# Tuning a minibinder against a Microbacterium LSM domain-containing protein

The target is an LSM domain-containing protein from Microbacterium.

Target sequence: MGAFRKVLLLRTVIVNLTDGSSISGVLYRDPGNLIVLKNATYFEPGAEPAPLDGDTVIDRAQVLFVQAP

Starting binder: QIPLPFSPDISEEEYLEILEKIGSPEVEFSDGAVEKLEKYSLEDLDNLEKMFKLLAEKYGIKAYADMVEKIKEIKRRKQ

Backbone model:
Amino acid sequence: MGAFRKVLLLRTVIVNLTDGSSISGVLYRDPGNLIVLKNATYFEPGAEPAPLDGDTVIDRAQVLFVQAP
Amino acid sequence: QIPLPFSPDISEEEYLEILEKIGSPEVEFSDGAVEKLEKYSLEDLDNLEKMFKLLAEKYGIKAYADMVEKIKEIKRRKQ
């Protein structure tokens, strides 16, 4: 439920958060109310991109929209 | 707080150039996206509207255009 469609699974996506930041990475799993990205990079306006180690887990409540480049 | 992944002070032309490089042919809005948008300031909604208009024009995707219309409705209620 609330999954971001099978069409986006295992693709590189940009997860746009409600606070205006974003996280790009490979959509590995989207279980329940969570999104799991691999090889993620964090973007905040005005800052350098920040690579994230390991898996990145995002609560769907923090998400506004997801894009596939 | 600015909710956009891109700076609100770049021109439409600069934004379109960035979109050409990163691409965004597919989008999925979260459940309750409209409810989340209702909490933003008019300034933030203006920025989001501009971004979604450019994306809708660039990719011809209904989801972006639909969100532009919902933002217009929200702005009217706040004004």

Every structure and binding outcome here comes from computation rather than experiment.

## The binder's strand and its supporting contacts

Trial 1. After Pro25→Lys and Glu28→Tyr, the binder is predicted to hold the target more tightly than the starting design does. Both positions lie on the binder's strand. Lys25 trades proline's contact with target Pro69 for a backbone hydrogen bond to target Ala68. Tyr28 gives up a salt bridge to target Arg5 and spreads across target Phe4, Val7 and Leu8, a greasy helical patch suited to an aromatic ring. Either mutation could be responsible, and both enter the parent sequence, the best design so far, on which each trial builds.

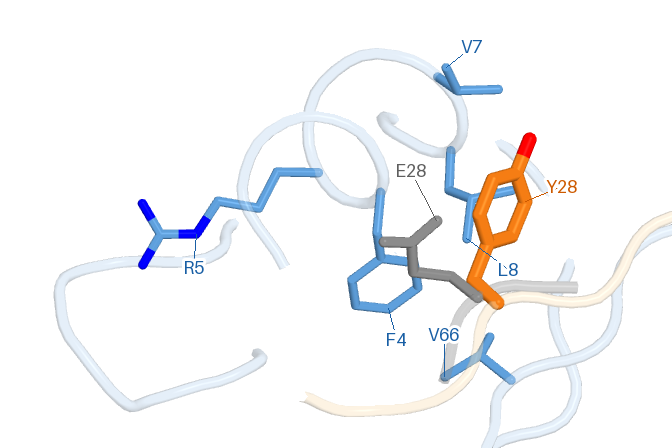
Glu28→Tyr beside target Phe4, Arg5, Val7 and Leu8, with the old side chain gray, the new one orange and target residues blue. These views use one predicted model apiece and draw its polar contacts as dashes; the text follows the consensus of the predictions, so the two can differ.

Trial 2. Our model estimates that Ser7→Ile, Tyr28→Val and Phe52→Ile greatly diminish binding. Binder loop position 7 leaves target Pro45, Val28 reaches target Ala3 and Phe4 but misses Val7 and Leu8, and Ile52, in the binder's third helix, only grazes target Phe65. The binder also shifts on the target. Replacing aromatic rings with smaller side chains plausibly costs packing, and the parent sequence stays.

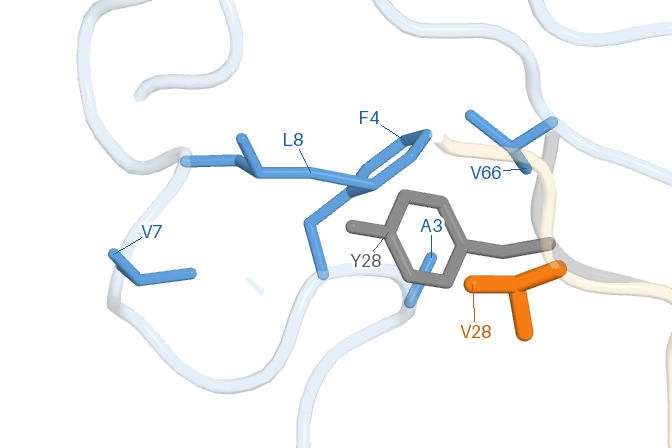
Tyr28→Val with target Ala3, Phe4, Val7 and Leu8.

Trial 3. What Glu26→Thr, Ala33→Tyr and Tyr40→Asn do to predicted binding is weaken it sharply. The variant cannot be placed reliably, so its contacts are unknown, and it is dropped. In the parent sequence, Glu26 on the strand forms a salt bridge with target Arg11, helical Ala33 skims target Leu64, and Tyr40 hydrogen-bonds to the backbone of target Thr18. Lost polar contacts or crowding by the new ring could each contribute.

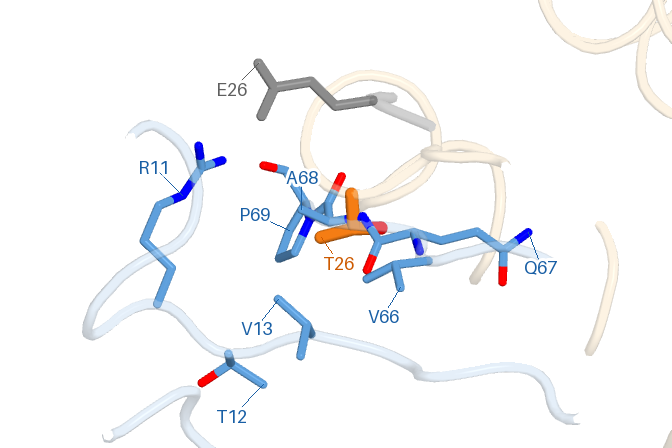
Glu26→Thr laid onto the parent sequence's pose, near target Arg11, Val66 and Ala68.

## The N-terminal loop and the flanking helices

Trial 4. The mutations are Ile2→Val and Leu4→Val, and the predicted hold is neither tighter nor looser. Binder Ile2 had rested on target Phe43, and Leu4 on target Ser21, Ser22 and Phe43 through Pro45. The shorter valines merely brush target Ile14 and Gly20, respectively. This loop's packing apparently contributes little here, and the parent sequence is kept.

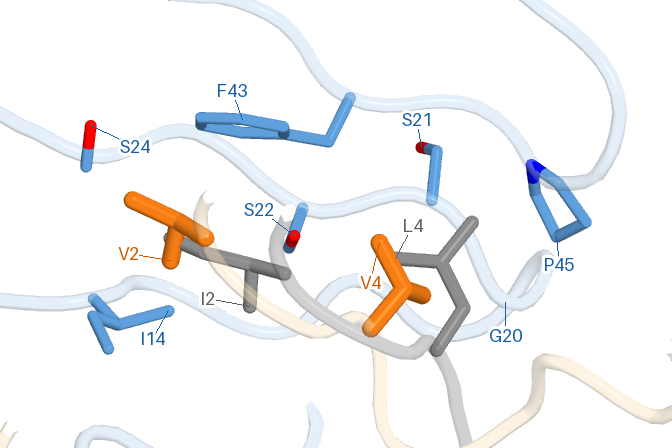
Ile2→Val and Leu4→Val near target Ile14, Gly20, Ser21, Ser22, Phe43 and Pro45.

Trial 5. The variant with Phe29→Tyr, Tyr40→Phe and Met51→Leu has lower predicted affinity than the parent sequence. Tyr29 still meets target Phe65, but Leu51 in the third helix hardly reaches it. Phe40 contacts target Thr18 and Leu64, yet lacks the hydroxyl that bonded to the Thr18 backbone. That missing bond and thinner cover over Phe65 are both plausible costs, and nothing is carried forward.

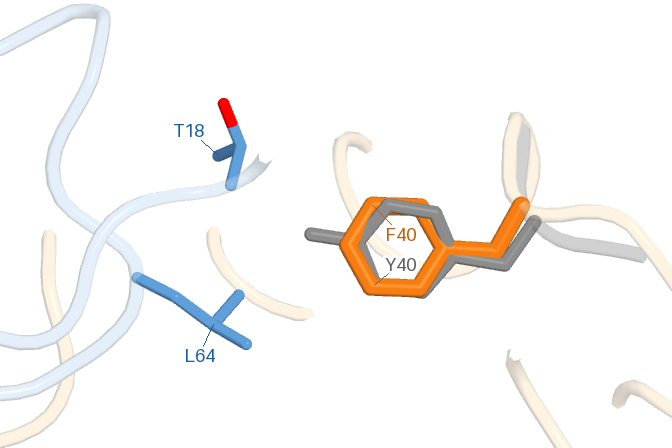
Tyr40→Phe beside target Thr18 and Leu64.

Trial 6. After Phe6→Lys, Ser7→His and Tyr40→Leu, the binder is expected to hold on far more loosely than the parent sequence does. No trustworthy placement emerges, and the variant is discarded. Binder Phe6 had lain against target Asp19 and Gly20, Ser7 against target Pro45, and Tyr40 against target Thr18. Leucine cannot make tyrosine's hydrogen bond, although the N-terminal mutations could matter just as much.

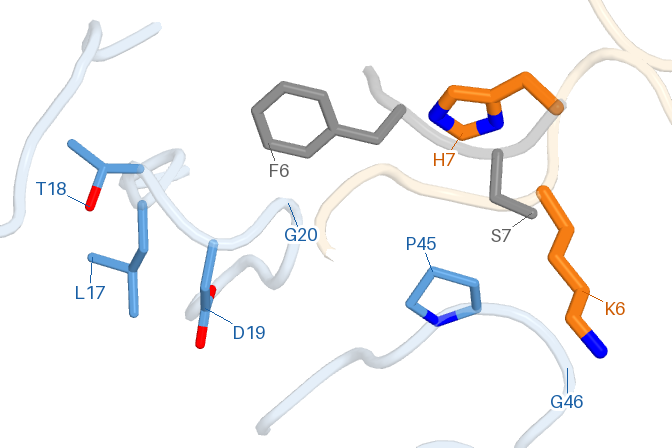
Phe6→Lys and Ser7→His laid onto the parent sequence's pose, near target Asp19, Gly20 and Pro45.

## Around target Gln67 and the ends of the strand

Trial 7. Our model estimates that Ile2→Tyr and Ser24→Thr leave binding about the same. Tyr2 loses target Phe43 and finds no lasting partner. Thr24, just before the binder's strand, stays against target Gln67 without serine's hydrogen bond. Neither lost contact seems essential, and the parent sequence stands.

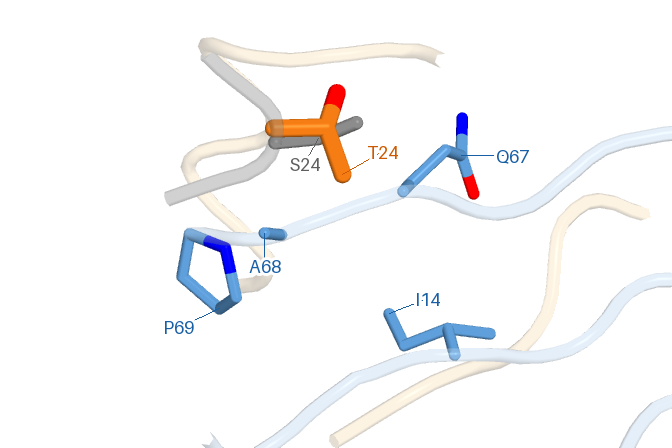
Ser24→Thr near target Gln67, Ala68 and Pro69.

Trial 8. What Ser24→Glu and Tyr28→Glu do to predicted binding is leave it roughly as is. Glu24 preserves the hydrogen bond to target Gln67. Glu28 loses target Val7 but touches Phe4 and Leu8 and restores the salt bridge to target Arg5. Binder Ile22 and Lys25 also gain contact with target Pro69, and binder Tyr64 with target Phe65. These gains may offset the missing ring, but the variant is not adopted.

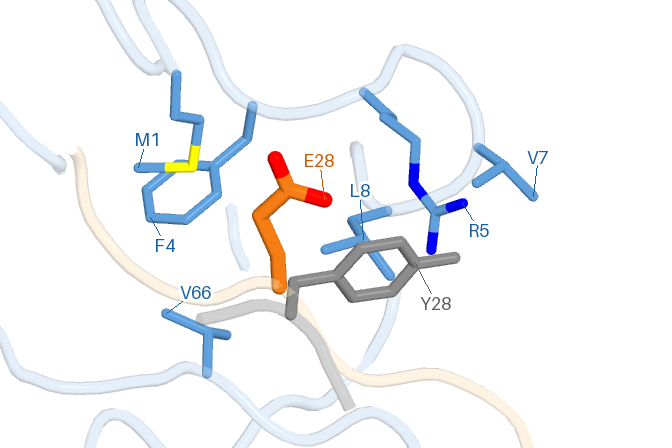
Tyr28→Glu with target Phe4, Arg5, Val7 and Leu8.

Trial 9. The mutations are Lys25→Tyr, Leu37→Phe and Leu55→Lys, and the predicted hold is much looser. The model cannot settle on a bound arrangement, so the parent sequence remains. Binder Lys25 had made a backbone bond to target Ala68, while helical Leu37 met target Leu64 and Leu55 lightly touched target Gln67. Extra bulk or a charge replacing leucine might disturb the helices, but the cause is unresolved.

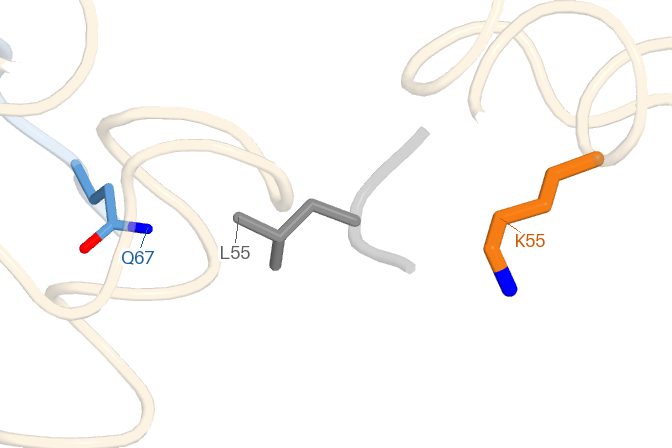
Leu55→Lys laid onto the parent sequence's pose, near target Gln67.

Trial 10. The variant with Leu19→Phe, Ser24→Ile and Ser30→Ala has much higher predicted affinity. Phe19, in the binder's first helix, comes just within reach of target Gln67, and Ile24 lies against that residue without serine's hydrogen bond. Ala30, just past the strand, loses side-chain hydrogen bonds to the backbone of target Val63 and Leu64, but retains its packing there and its own backbone bond to Leu64. Binder Lys25 gains target Pro69.

Nonpolar side chains may suit these spots because burying a hydroxyl costs its bonds to water. No mutation can take sole credit, and all three join the parent sequence.

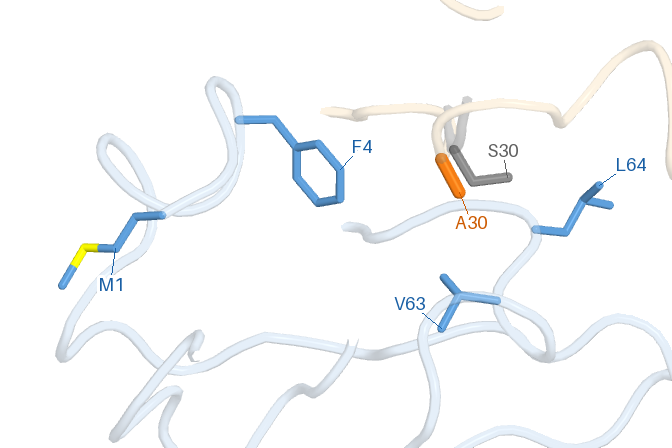
Ser30→Ala beside target Phe4, Val63 and Leu64.

Trial 11. After Ile18→Ser, the binder is predicted to grip more tightly than the parent sequence does. Neither residue at this first-helix position makes a lasting target contact, although binder Pro5 now meets target Phe43 and Glu44. The effect may be indirect, and the contacts do not establish how it arises. Ser18 is carried forward.

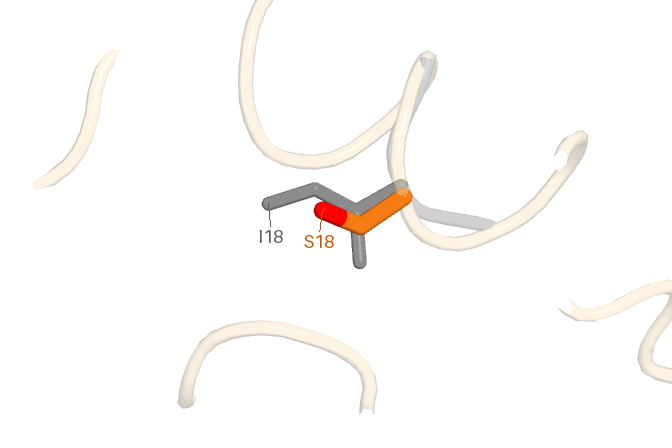
Ile18→Ser, with no target residue close enough to draw.

## Facing target Arg11 and Phe4

Trial 12. Our model estimates that Glu26→Asp greatly diminishes binding. Asp26 keeps the charge and the backbone bond to target Ala68, but loses the salt bridge to target Arg11. Being one methylene shorter, it probably cannot span the gap. The binder's N-terminal contacts also rearrange, with Pro3 leaving target Ile14 and Pro5 leaving target Phe43 and Glu44. The parent sequence keeps glutamate.

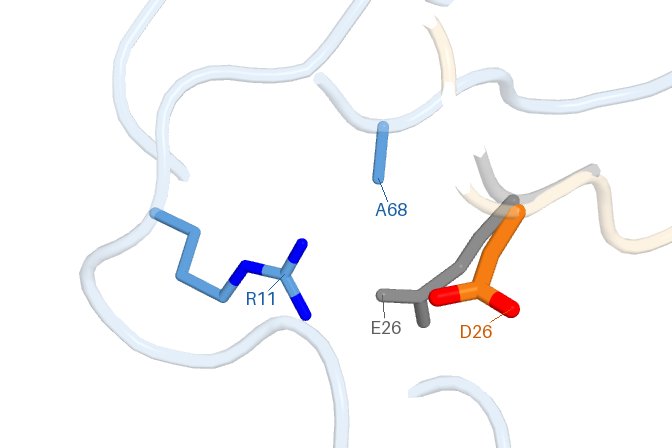
Glu26→Asp with target Arg11 and Ala68.

Trial 13. What Glu26→Asn and Tyr64→Phe do to predicted binding is weaken it severely. Neutral Asn26 adds hydrogen bonds to the backbone of target Ala68 and Pro69 but forfeits the Arg11 salt bridge. Phe64, in the binder's fourth helix, still contacts target Phe65 but cannot hydrogen-bond to target Gln67. The result fits a need for Glu26, though the lost hydroxyl may contribute, and both mutations are dropped.

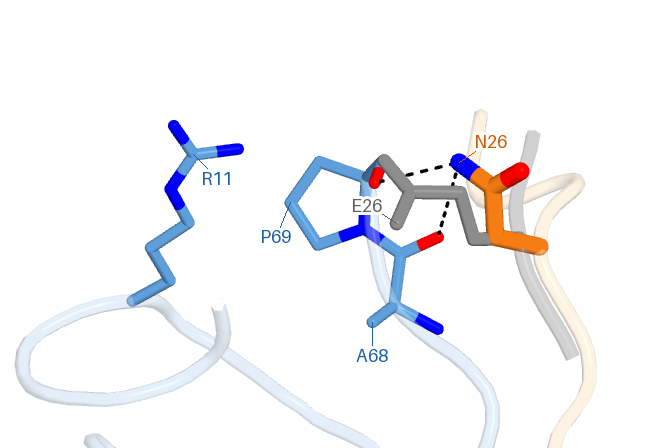
Glu26→Asn with target Arg11, Ala68 and Pro69.

Trial 14. The mutations are Asp9→Trp, Tyr28→Val and Ala30→Met, and the predicted hold is far looser. Trp9, in the N-terminal loop, swaps a faint touch on target Pro45 for contact with target Ile14 and Phe43. Val28 loses target Val7, and Met30 contacts target Arg60 and Val63 instead of nestling among Phe4, Val63 and Leu64. The binder moves, perhaps to accommodate the larger side chains. The parent sequence is unchanged.

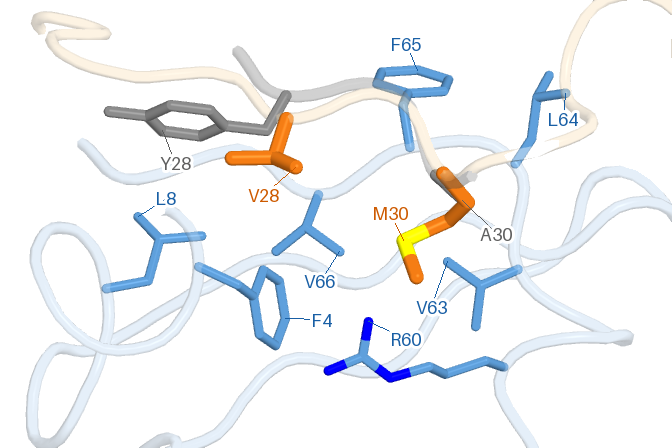
Tyr28→Val and Ala30→Met near target Phe4, Leu8, Arg60, Val63 and Leu64.

Trial 15. The variant with Tyr28→Ile has lower predicted affinity and is set aside. Ile28 retains target Phe4, Val7 and Leu8, adds Ala3, and keeps the backbone bond to target Val66. These local contacts do not explain the decline. A flat ring may fit the patch better than a branched chain, or the loss of binder Pro3 and Pro5 contacts may matter.

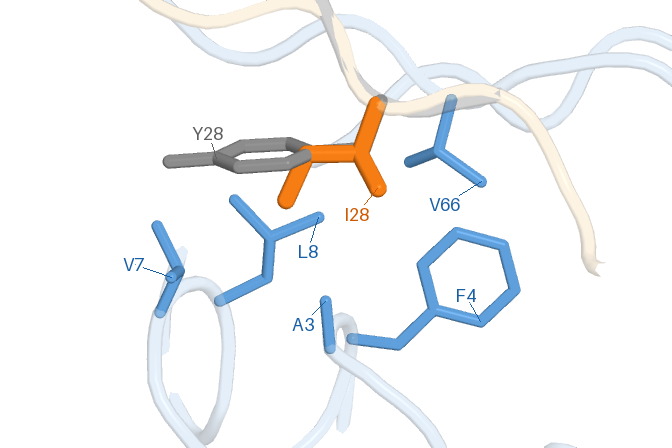
Tyr28→Ile against target Ala3, Phe4, Val7 and Leu8.

Trial 16. After Ile24→Glu and Tyr28→Glu, the binder is expected to hold on much more loosely than the parent sequence does. Glu24 hydrogen-bonds to target Gln67 but abandons Ala68 and Pro69, which Ile24 covers. Glu28 regains target Arg5 at the expense of Val7 and Leu8. The same glutamates were neutral in trial 8, but there they replaced Ser24 and Tyr28, so Ile24 may be what is missed. Neither is kept.

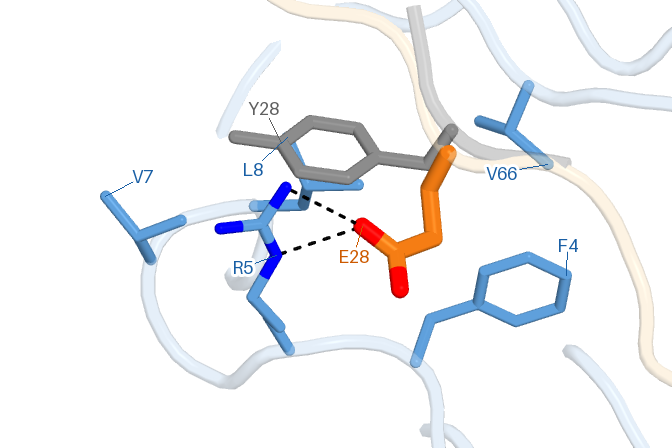
Tyr28→Glu beside target Phe4, Arg5, Val7 and Leu8.

Trial 17. Our model estimates that Ile24→Asn and Tyr28→Trp reduce binding steeply. Asn24 only skirts target Gln67, Ala68 and Pro69. Trp28 keeps the backbone bond to target Val66 but loses tyrosine's packing against Phe4, Val7 and Leu8, suggesting that a bigger ring need not fit better. The parent sequence stays.

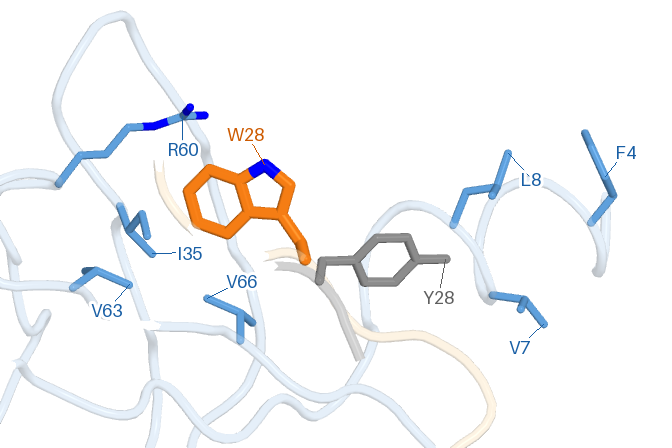
Tyr28→Trp near target Phe4, Val7, Leu8 and Val66.

## The first helix and its adjoining loops

Trial 18. What Tyr15→Ser does to predicted binding is weaken it. Tyr15 reaches from the binder's first helix to hydrogen-bond with target Gln67, whereas Ser15 makes no lasting contact. Binder Pro5 also leaves target Phe43, Glu44 and Pro45 for Phe65. The hydroxyl probably needs tyrosine's long reach, and Tyr15 is retained.

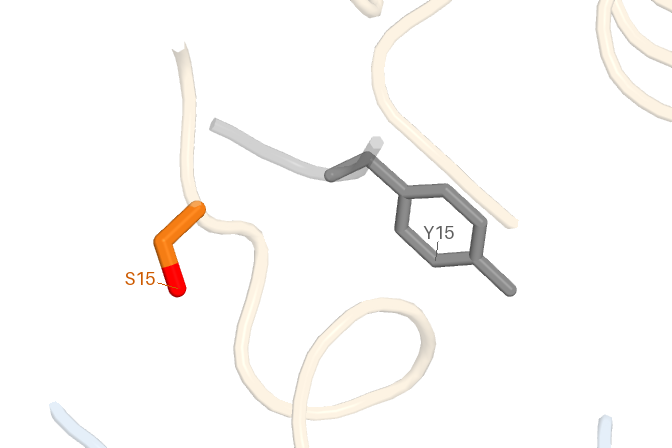
Tyr15→Ser, with the old binder laid onto the new pose and no target residue close enough to draw.

Trial 19. The mutations are Ile10→Leu and Ile24→Lys, and the predicted hold is much looser. Leu10, in the N-terminal loop, loses isoleucine's contact with target Pro45. Lys24 leaves target Gln67 and scarcely meets Ala68 and Pro69. A flexible, charged chain seems a poor substitute for compact packing here, though the two effects are not separated. Neither mutation is adopted.

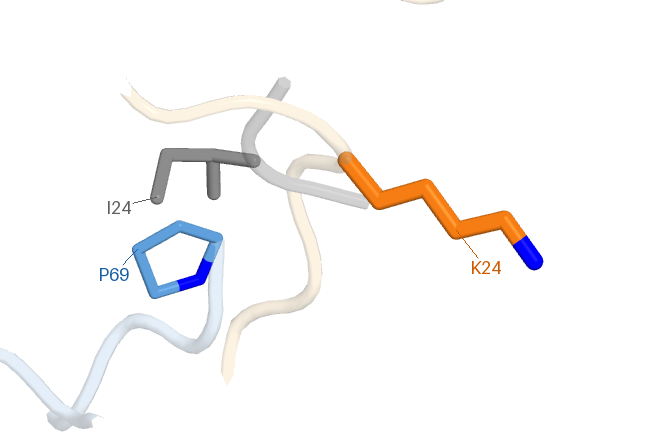
Ile24→Lys near target Pro69, with the old binder laid onto the new pose.

## What this target wants from a binder

The best design is the parent sequence from trial 11, carrying Ile18→Ser, Leu19→Phe, Ser24→Ile, Pro25→Lys, Glu28→Tyr and Ser30→Ala. It is predicted to bind far better than the starting design, with a confidently modelled interface.

Final binder: QIPLPFSPDISEEEYLESFEKIGIKEVYFADGAVEKLEKYSLEDLDNLEKMFKLLAEKYGIKAYADMVEKIKEIKRRKQ

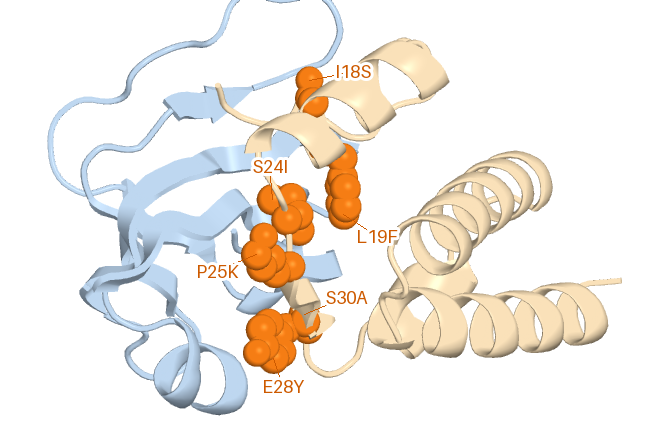
The whole final complex, with the target pale blue, the binder pale orange and side chains that differ from the start as orange spheres.

The predictions favor a binder strand whose backbone pairs with target Leu64, Val66 and Ala68. Along it, position 26 needs glutamate's charge and reach toward target Arg11. At position 28, tyrosine over target Phe4, Val7 and Leu8 beats isoleucine. Ile24 over target Gln67 through Pro69 and a small Ala30 beside target Val63 and Leu64 are also favored, although neither was tested alone.

Around the strand, the best design covers target Leu64 and Phe65 with nonpolar surface from binder Val27, Phe29, Leu37, Phe52 and Tyr64, while binder Lys36 bonds to the backbone of target Arg60 and Val63. The predictions support keeping binder Tyr15 for its hydrogen bond to target Gln67 and, less directly, Tyr64 and Tyr40 for theirs to Gln67 and Thr18. They prefer serine to isoleucine at binder position 18, and tolerated substitutions at positions 2 and 4 in an earlier parent sequence.

The predictions argue against shortening Glu26 or Tyr15. With less certainty, since other mutations came along, they also disfavor replacing Ile24 with a polar or charged residue, placing valine or tryptophan at position 28, and adding bulk at position 30.